The target is a DUF1320 domain-containing protein from Pseudomonadaceae.

Target sequence: MSYATYQNYLDEFGTDDVPEDGESRIPRAIEKSSRLADSYIRAGGLATPLVDELAIGDIRGHVLDIARYYAWSDNPGDELRKRYEDATRWFEGLASGRNRLQTSEQSSVKTGFHNVRIIRS

Starting nanobody, numbered sequentially along the chain: QVQLQESGGGLVQAGGSLRLSCTTSGFPSINPYRSWFRQAPGEEREFVGAIDTIDGTTDYADSVKGRFTISRDNAKNTFYLQMNSLKTEDTAVYYCAASVFPGSRKLEDYRYWGQGTQVTVSS

A model of the two together, with the target as the first chain:
């Protein structure tokens, strides 16, 4: 299950940010990034894969940052490495309770514990 | 806090085998790249091998390739180093380590380290 598309990548980073063989590398990178995200989401006590569109929207940018790092892994450079670290640190926050996912059940007035909410650690 | 603890070290004769274990504790581990390093007296710590817990790929130093195998048991939060055909030059303190950076053999990329376990191979 992937939380982003190749078109999402292009929209986020531009068509110029595509490595050699990017048409195959980027979809594979997004898939691997989505599996990494699942490992963090499970560590936070949530079921995977996510199905709530608001929750997926919260993680898509981070999934794309990680995928970009994977896609350029031969020589990623300092900026991609920093964005990768920031994204993984954000996901660490789900496990610790520092960060929370939006859910359709959480909009405005709901409180308490649900399957798509971040579990308090 | 992620903590790593090695076990299984000891004395073994050349040609023998030994299996090391590394157990992680704390919150579920989110550092997916797991490695073994080793250090002999007076030498720098060197890469032995690694496994990527997301896709299962492995990497081995040339000096151990074909003799050592890394495996994992994600349900137990444990990964292993199976050492076969041991040589006296394999004598070292073995450390397990974890990193967020897949594919890295660089010491500075590993944020979490075990305390080490001694492996001694006698001739």
């Amino acid at each position: 299950m992937s939380y982003a598309t190749y078109q999402n990548y292009l929209d986020e980073f531009g068509t110029d940010d595509v490595p050699e063989d990017g048409e195959s590398r980027i979809p594979r990178a997004i898939e691997k990034s989505s599996r990494l995200a699942d490992s963090y989401i499970r560590a936070g006590g949530l079921a995977t894969p996510l199905v709530d569109e608001l929750a997926i929207g919260d993680i898509r940018g981070h999934v794309l940052d990680i995928a970009r790092y994977y896609a350029w892994s031969d020589n990623p450079g300092d900026e991609l490495r920093k964005r990768y670290e920031d994204a993984t640190r954000w996901f660490e926050g789900l496990a610790s309770g520092r960060n929370r996912l939006q859910t359709s059940e959480q909009s405005s007035v709901k409180t308490g514990f649900h399957n798509v909410r971040i579990i308090r650690s | 806090q992620v903590q790593l603890q090695e076990s299984g070290g000891g004395l073994v004769q050349a040609g023998g085998s030994l299996r090391l274990s590394c157990t992680t504790s704390g919150f579920p581990s989110i550092n997916p790249y797991r490695s073994w390093f080793r250090q002999a007296p007076g030498e720098e710590r060197e890469f032995v091998g690694a496994i990527d817990t997301i896709d299962g790929t492995t990497d081995y130093a040339d000096s151990v390739k074909g003799r050592f195998t890394i495996s994992r048991d994600n349900a137990k939060n444990t990964f292993y180093l199976q050492m076969n055909s041991l040589k006296t030059e394999d004598t070292a303190v073995y450390y397990c380590a974890a990193s967020v950076f897949p594919g890295s053999r660089k010491l500075e990329d590993y944020r979490y380290w075990g305390q080490g376990t001694q492996v001694t191979v006698s001739s």

All structures and outcomes here are computed predictions rather than measurements, and real binding may differ.

The first candidate carries T57S, in CDR2 of the binder, where the threonine makes no lasting contact with the target. Its predicted affinity is on par with that of the starting design, which remains the current lead. The serine makes no lasting contact either, so the lost methyl group seems to matter little.

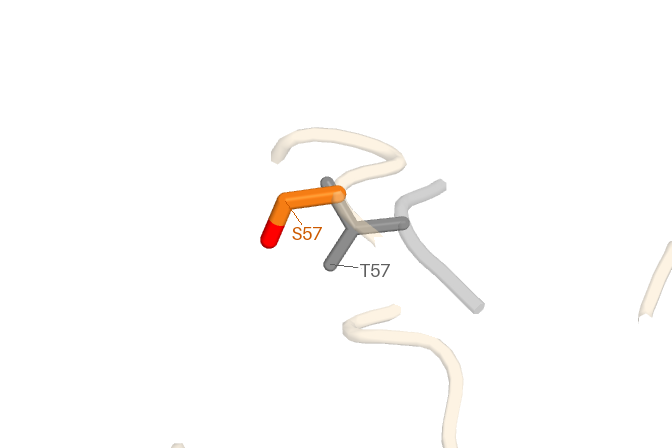
T57S, with the old side chain in gray and the new in orange; target residues, blue in the close-ups, are too distant to be drawn here. The close-ups each come from a single predicted structure, whose polar contacts are dashed; the text follows the consensus of the predictions, so the two can differ.

R111Y replaces a CDR3 arginine that sits near another positive charge, the target's R89. Interaction with the target is expected to be essentially unaffected, and the arginine stays. The tyrosine finds no steady partner, and any relief from charge repulsion appears too small to count.

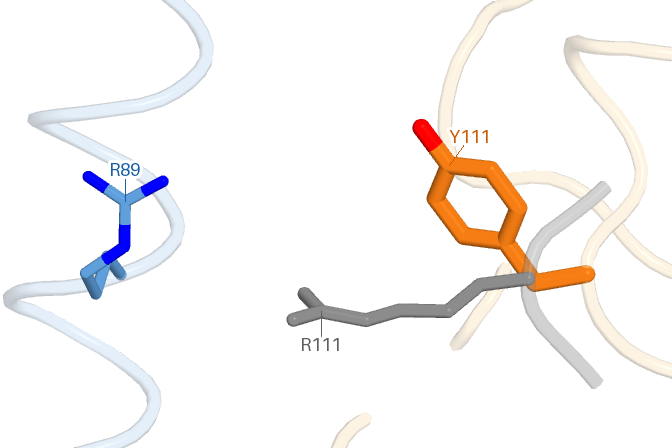
R111Y, shown with target residue R89.

V100I enlarges a CDR3 valine that rests against the target's Y84 and shares a backbone hydrogen bond with it. The predicted effect on binding is favorable, and this candidate becomes the current lead. Isoleucine keeps the same interactions, so the contacts alone do not explain the gain. Its extra carbon may fill the space beside the target helix more snugly.

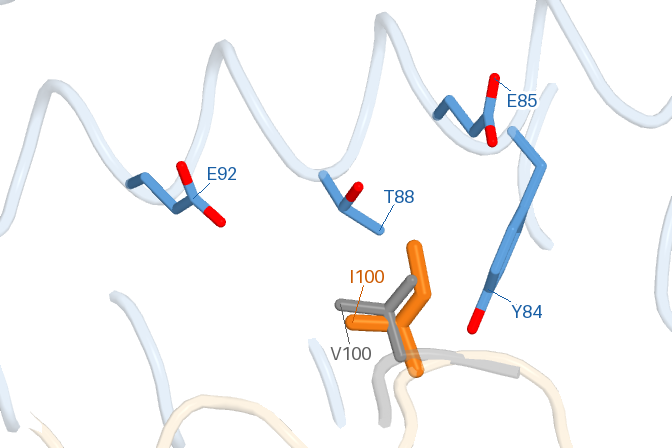
V100I, with target residues Y84, E85, T88 and E92.

D109W puts tryptophan in place of a CDR3 aspartate that forms a salt bridge with the target's R81. Computed affinity declines sharply, and the mutation is dropped. The nanobody can no longer be placed on the target with confidence. Loss of the charge pair is a likely cause, though the bulky ring may also contribute.

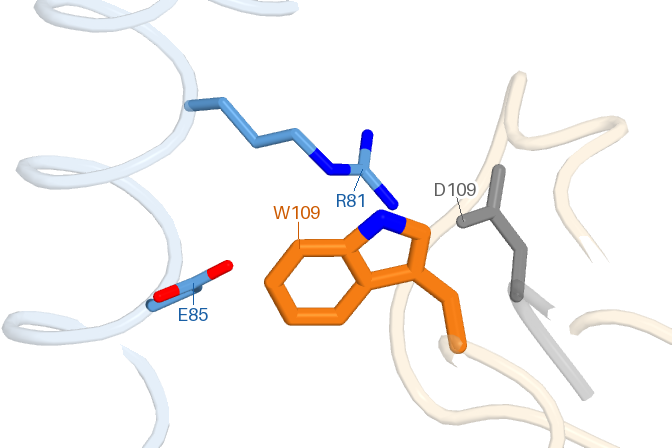
D109W, with target residues R81 and E85.

D52Y changes a CDR2 aspartate whose negative charge pairs with the target's K32. In silico, affinity falls far below that of the current lead, which keeps D52. No reliable binding pose emerges. Tyrosine is neutral and much larger, so it probably gives up the attraction to the lysine while crowding the site.

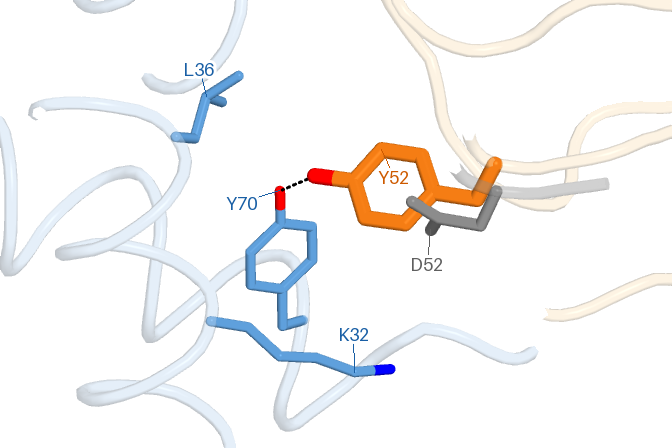
D52Y, with target residues K32, L36 and Y70.

F101N alters a CDR3 phenylalanine nestled among the target's Y69, R81, Y84 and E85. Interaction is predicted to be strongly disfavored, so F101 is retained. The modelled complex becomes too uncertain to assign contacts. A small polar amide presumably cannot replace a ring that lies against tyrosines and the carbon stems of charged side chains.

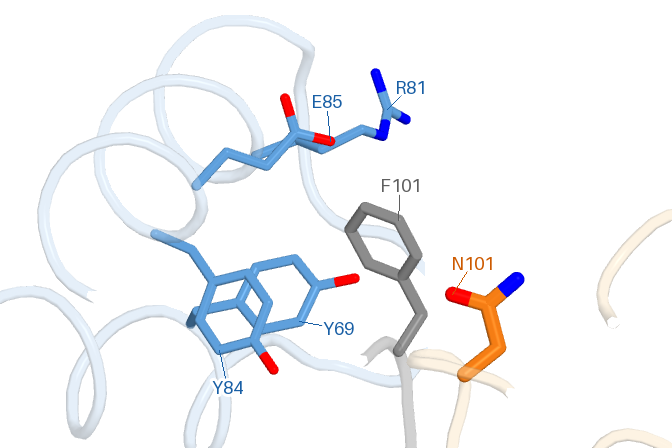
F101N, with target residues Y69, R81, Y84 and E85.

R34I exchanges a CDR1 arginine that has no steady partner on the target for a branched, nonpolar residue. The computed effect on binding is favorable, and R34I joins V100I in the current lead. The isoleucine does not engage the target either. Any benefit is probably indirect, perhaps through packing within the nanobody that supports its loops.

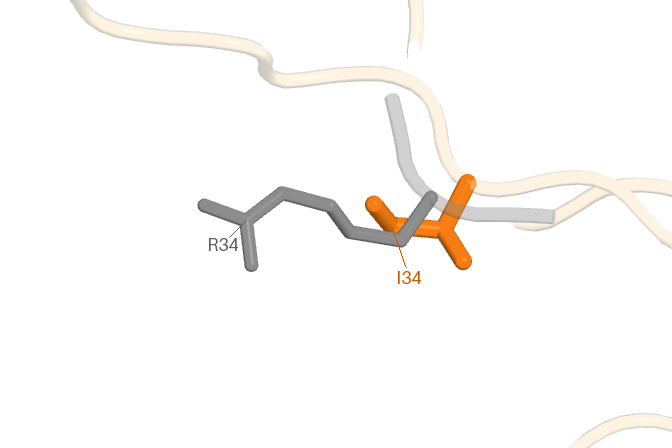
R34I, with no target residue near enough to be drawn.

N31M, also in CDR1, replaces an asparagine that makes no consistent contact with the target. Predicted affinity improves, and the mutation is carried forward. Methionine gains no steady contact, and the binder's neighboring P32 loses its packing against the target's L36. These contacts do not account for the result, although a shift in loop shape might.

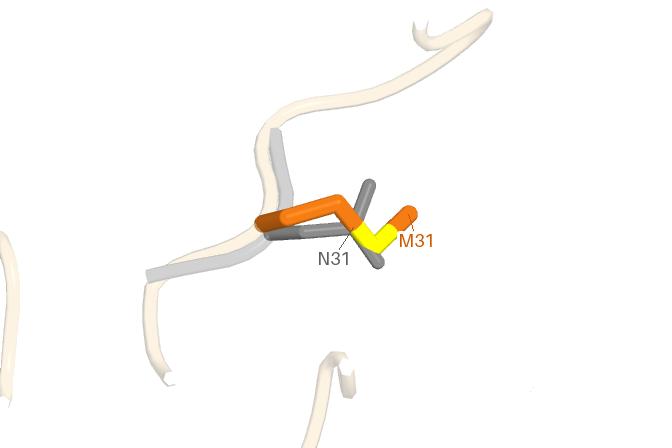
N31M, with no target residue close enough to appear.

I54F changes a CDR2 isoleucine that lies against the target's R35 and L36 and has a backbone hydrogen bond to R35. In silico, affinity drops steeply relative to the current lead, and I54 stays. Phenylalanine touches the same residues but loses the hydrogen bond. In CDR1, S29 moves from the target's E92 to its Y40, while I30 lets go of that tyrosine. The ring may be too bulky to fit without displacing the binder.

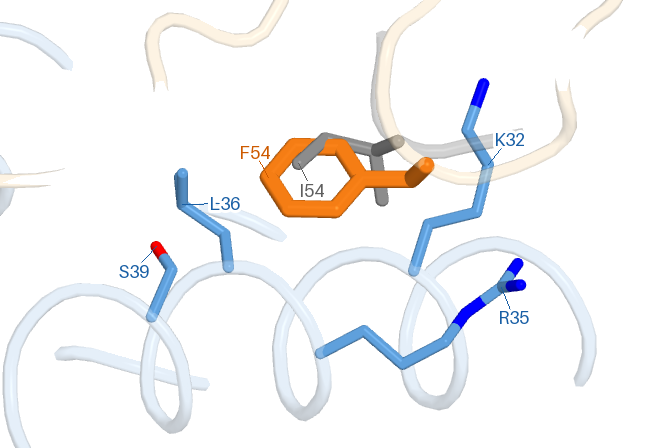
I54F, with target residues K32, R35, L36 and S39.

The next candidate combines P28A and I30L in CDR1. The proline has no steady target contact, while the isoleucine leans on the target's S39 and Y40. Interaction is expected to be favored, and both mutations enter the current lead.

A28 still has no steady partner, and L30 now meets the target's Y40 and A43. The binder's F27, P32 and I100 pick up packing against the target's S96, L36 and E85, respectively. Meanwhile, its S29 loses a hydrogen bond and packing with the target's E92, and its P102 parts from the target's Y69. Removing proline may free the backbone, and leucine may suit the helix surface better, but neither mutation can be credited alone.

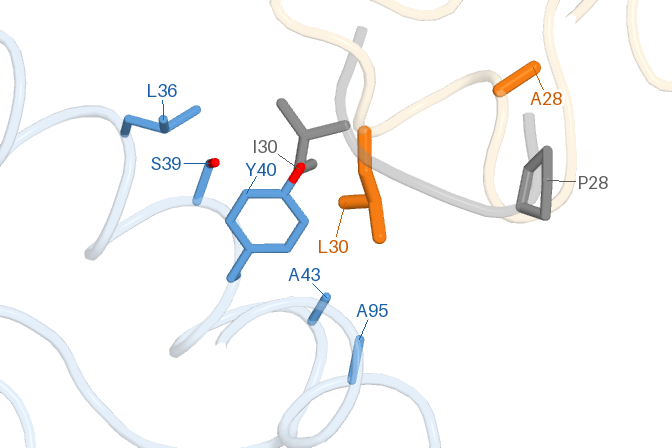
P28A and I30L, with target residues L36, S39, Y40, A43 and A95.

M31G removes the side chain of the CDR1 methionine, which now just grazes the target's Y40 and E92. The predicted effect on binding is unfavorable, so M31 is kept. Glycine brushes only Y40, and the binder's L30 loses touch with the target's A43. Since methionine also outperforms asparagine here, its long nonpolar side chain may help position the loop.

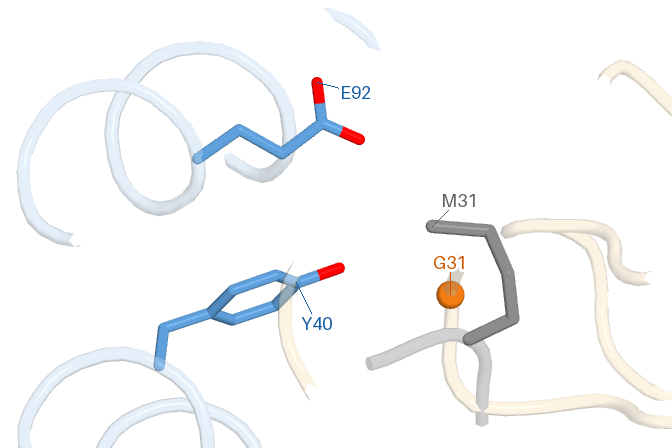
M31G, with target residues Y40 and E92.

P102F replaces a CDR3 proline that sits against the target's Y70. Modelled affinity declines greatly, and the current lead is unchanged. The phenylalanine contacts the target's K32 and L36 instead of Y70. Those new contacts apparently cannot make up for the compact fit and backbone rigidity of proline.

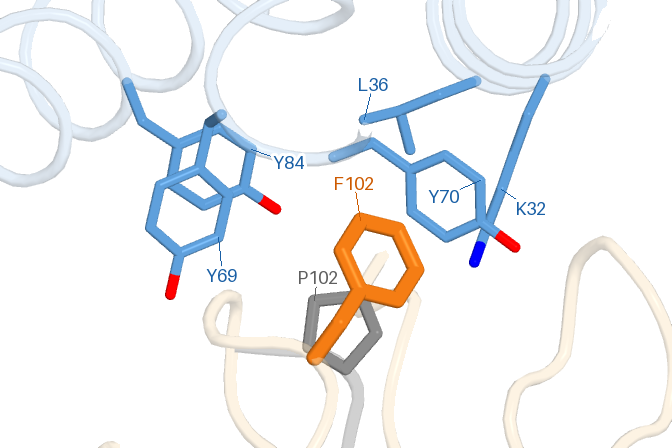
P102F, with target residues K32, L36, Y69, Y70 and Y84.

I54Y returns to the CDR2 isoleucine, which now touches the target's K32, R35 and L36 and retains its backbone hydrogen bond to R35. Computed affinity is far lower than that of the current lead, and the candidate is set aside. Tyrosine keeps packing with K32 and R35 but loses L36 and the hydrogen bond.

Elsewhere, the binder's D55 loses its salt bridge to the target's K32, and its P32 separates from the target's L36. The binder's F27 and L30 gain contacts with the target's E92 and S39, respectively. As with phenylalanine, an aromatic ring seems too large for this site.

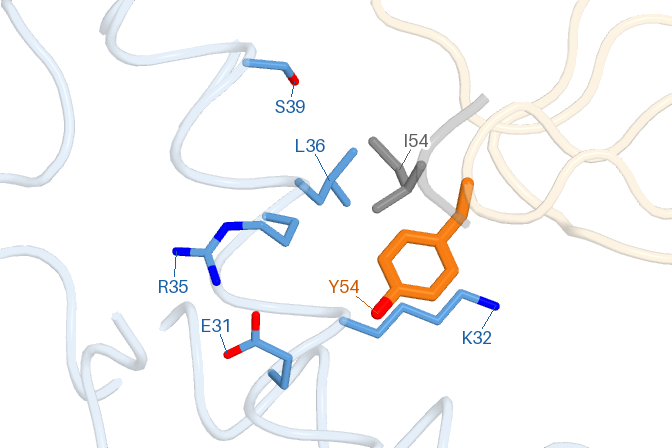
I54Y, with target residues E31, K32, R35, L36 and S39.

F101D puts a negative charge where the CDR3 phenylalanine meets the target's Y69, R81, Y84 and E85. Interaction is predicted to be heavily disfavored, and F101 stays. Aspartate forms a hydrogen bond to Y69 but gives up the ring's packing. The binder also loses the backbone hydrogen bond from I54 to the target's R35, and the contact between I100 and the target's T88. Together with F101N, this suggests that the site needs a large nonpolar surface.

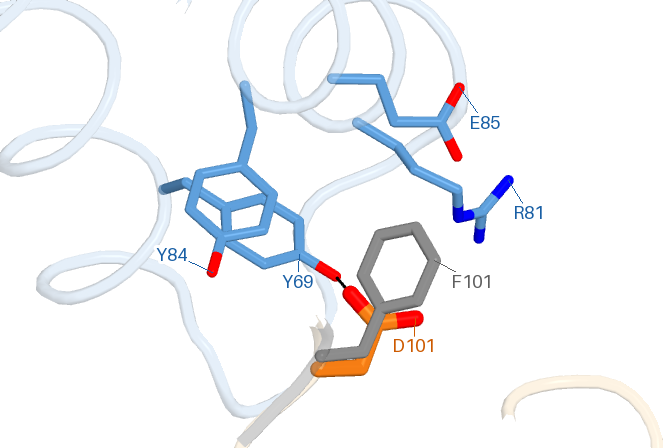
F101D, with target residues Y69, R81, Y84 and E85.

S104T adds a methyl group to a CDR3 serine that has no lasting target contact. The computed effect on binding is about neutral, and the serine is kept. Threonine likewise finds no steady partner, which probably explains the indifference.

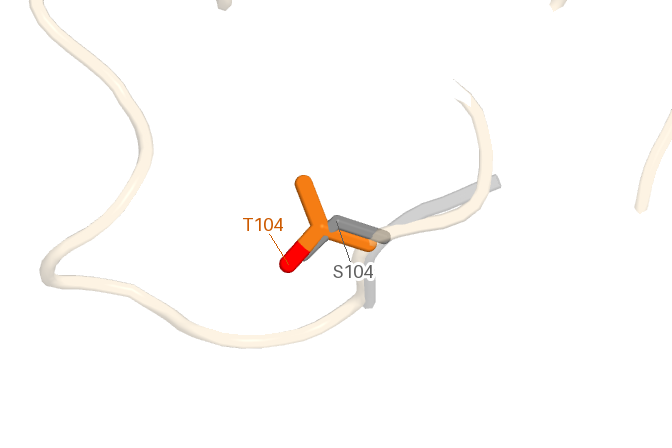
S104T, with no target residue near enough to be shown.

The best design overall is the candidate that introduces P28A and I30L on top of N31M, R34I and V100I. It is predicted to bind far better than the starting nanobody, with a confidently modelled interface.

Final sequence: QVQLQESGGGLVQAGGSLRLSCTTSGFASLMPYISWFRQAPGEEREFVGAIDTIDGTTDYADSVKGRFTISRDNAKNTFYLQMNSLKTEDTAVYYCAASIFPGSRKLEDYRYWGQGTQVTVSS

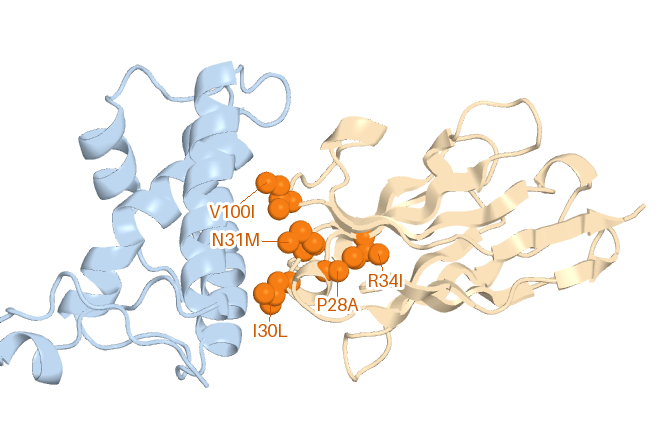
The whole final complex, with the target in pale blue, the binder in pale orange and the side chains that differ from the start as orange spheres.

Against this target, the predictions favor closely fitted nonpolar side chains on its helices, supported by complementary charges. In CDR3, that means isoleucine at 100 against the target's Y84, E85 and T88, phenylalanine at 101 among its Y69, R81, Y84 and E85, and proline at 102 against its Y70. In CDR2, isoleucine at 54 suits the target's K32, R35 and L36. The binder's aspartates at 52 and 55 pair with the target's K32, and the one at 109 with its R81. The binder's R111 pairs with the target's E92 in the final model, although replacing it in the starting design makes little difference.

In CDR1, the predictions favor alanine at 28 together with leucine at 30, which meets the target's Y40 and A43, while F27 and P32 rest on the target's S96 and L36. They also favor the nonpolar M31 and I34 in the binder, despite little or no direct contact. They disfavor aromatic rings at 54 and 102, small polar or acidic residues at 101, glycine at 31, and bulky neutral replacements for the aspartates at 52 and 109.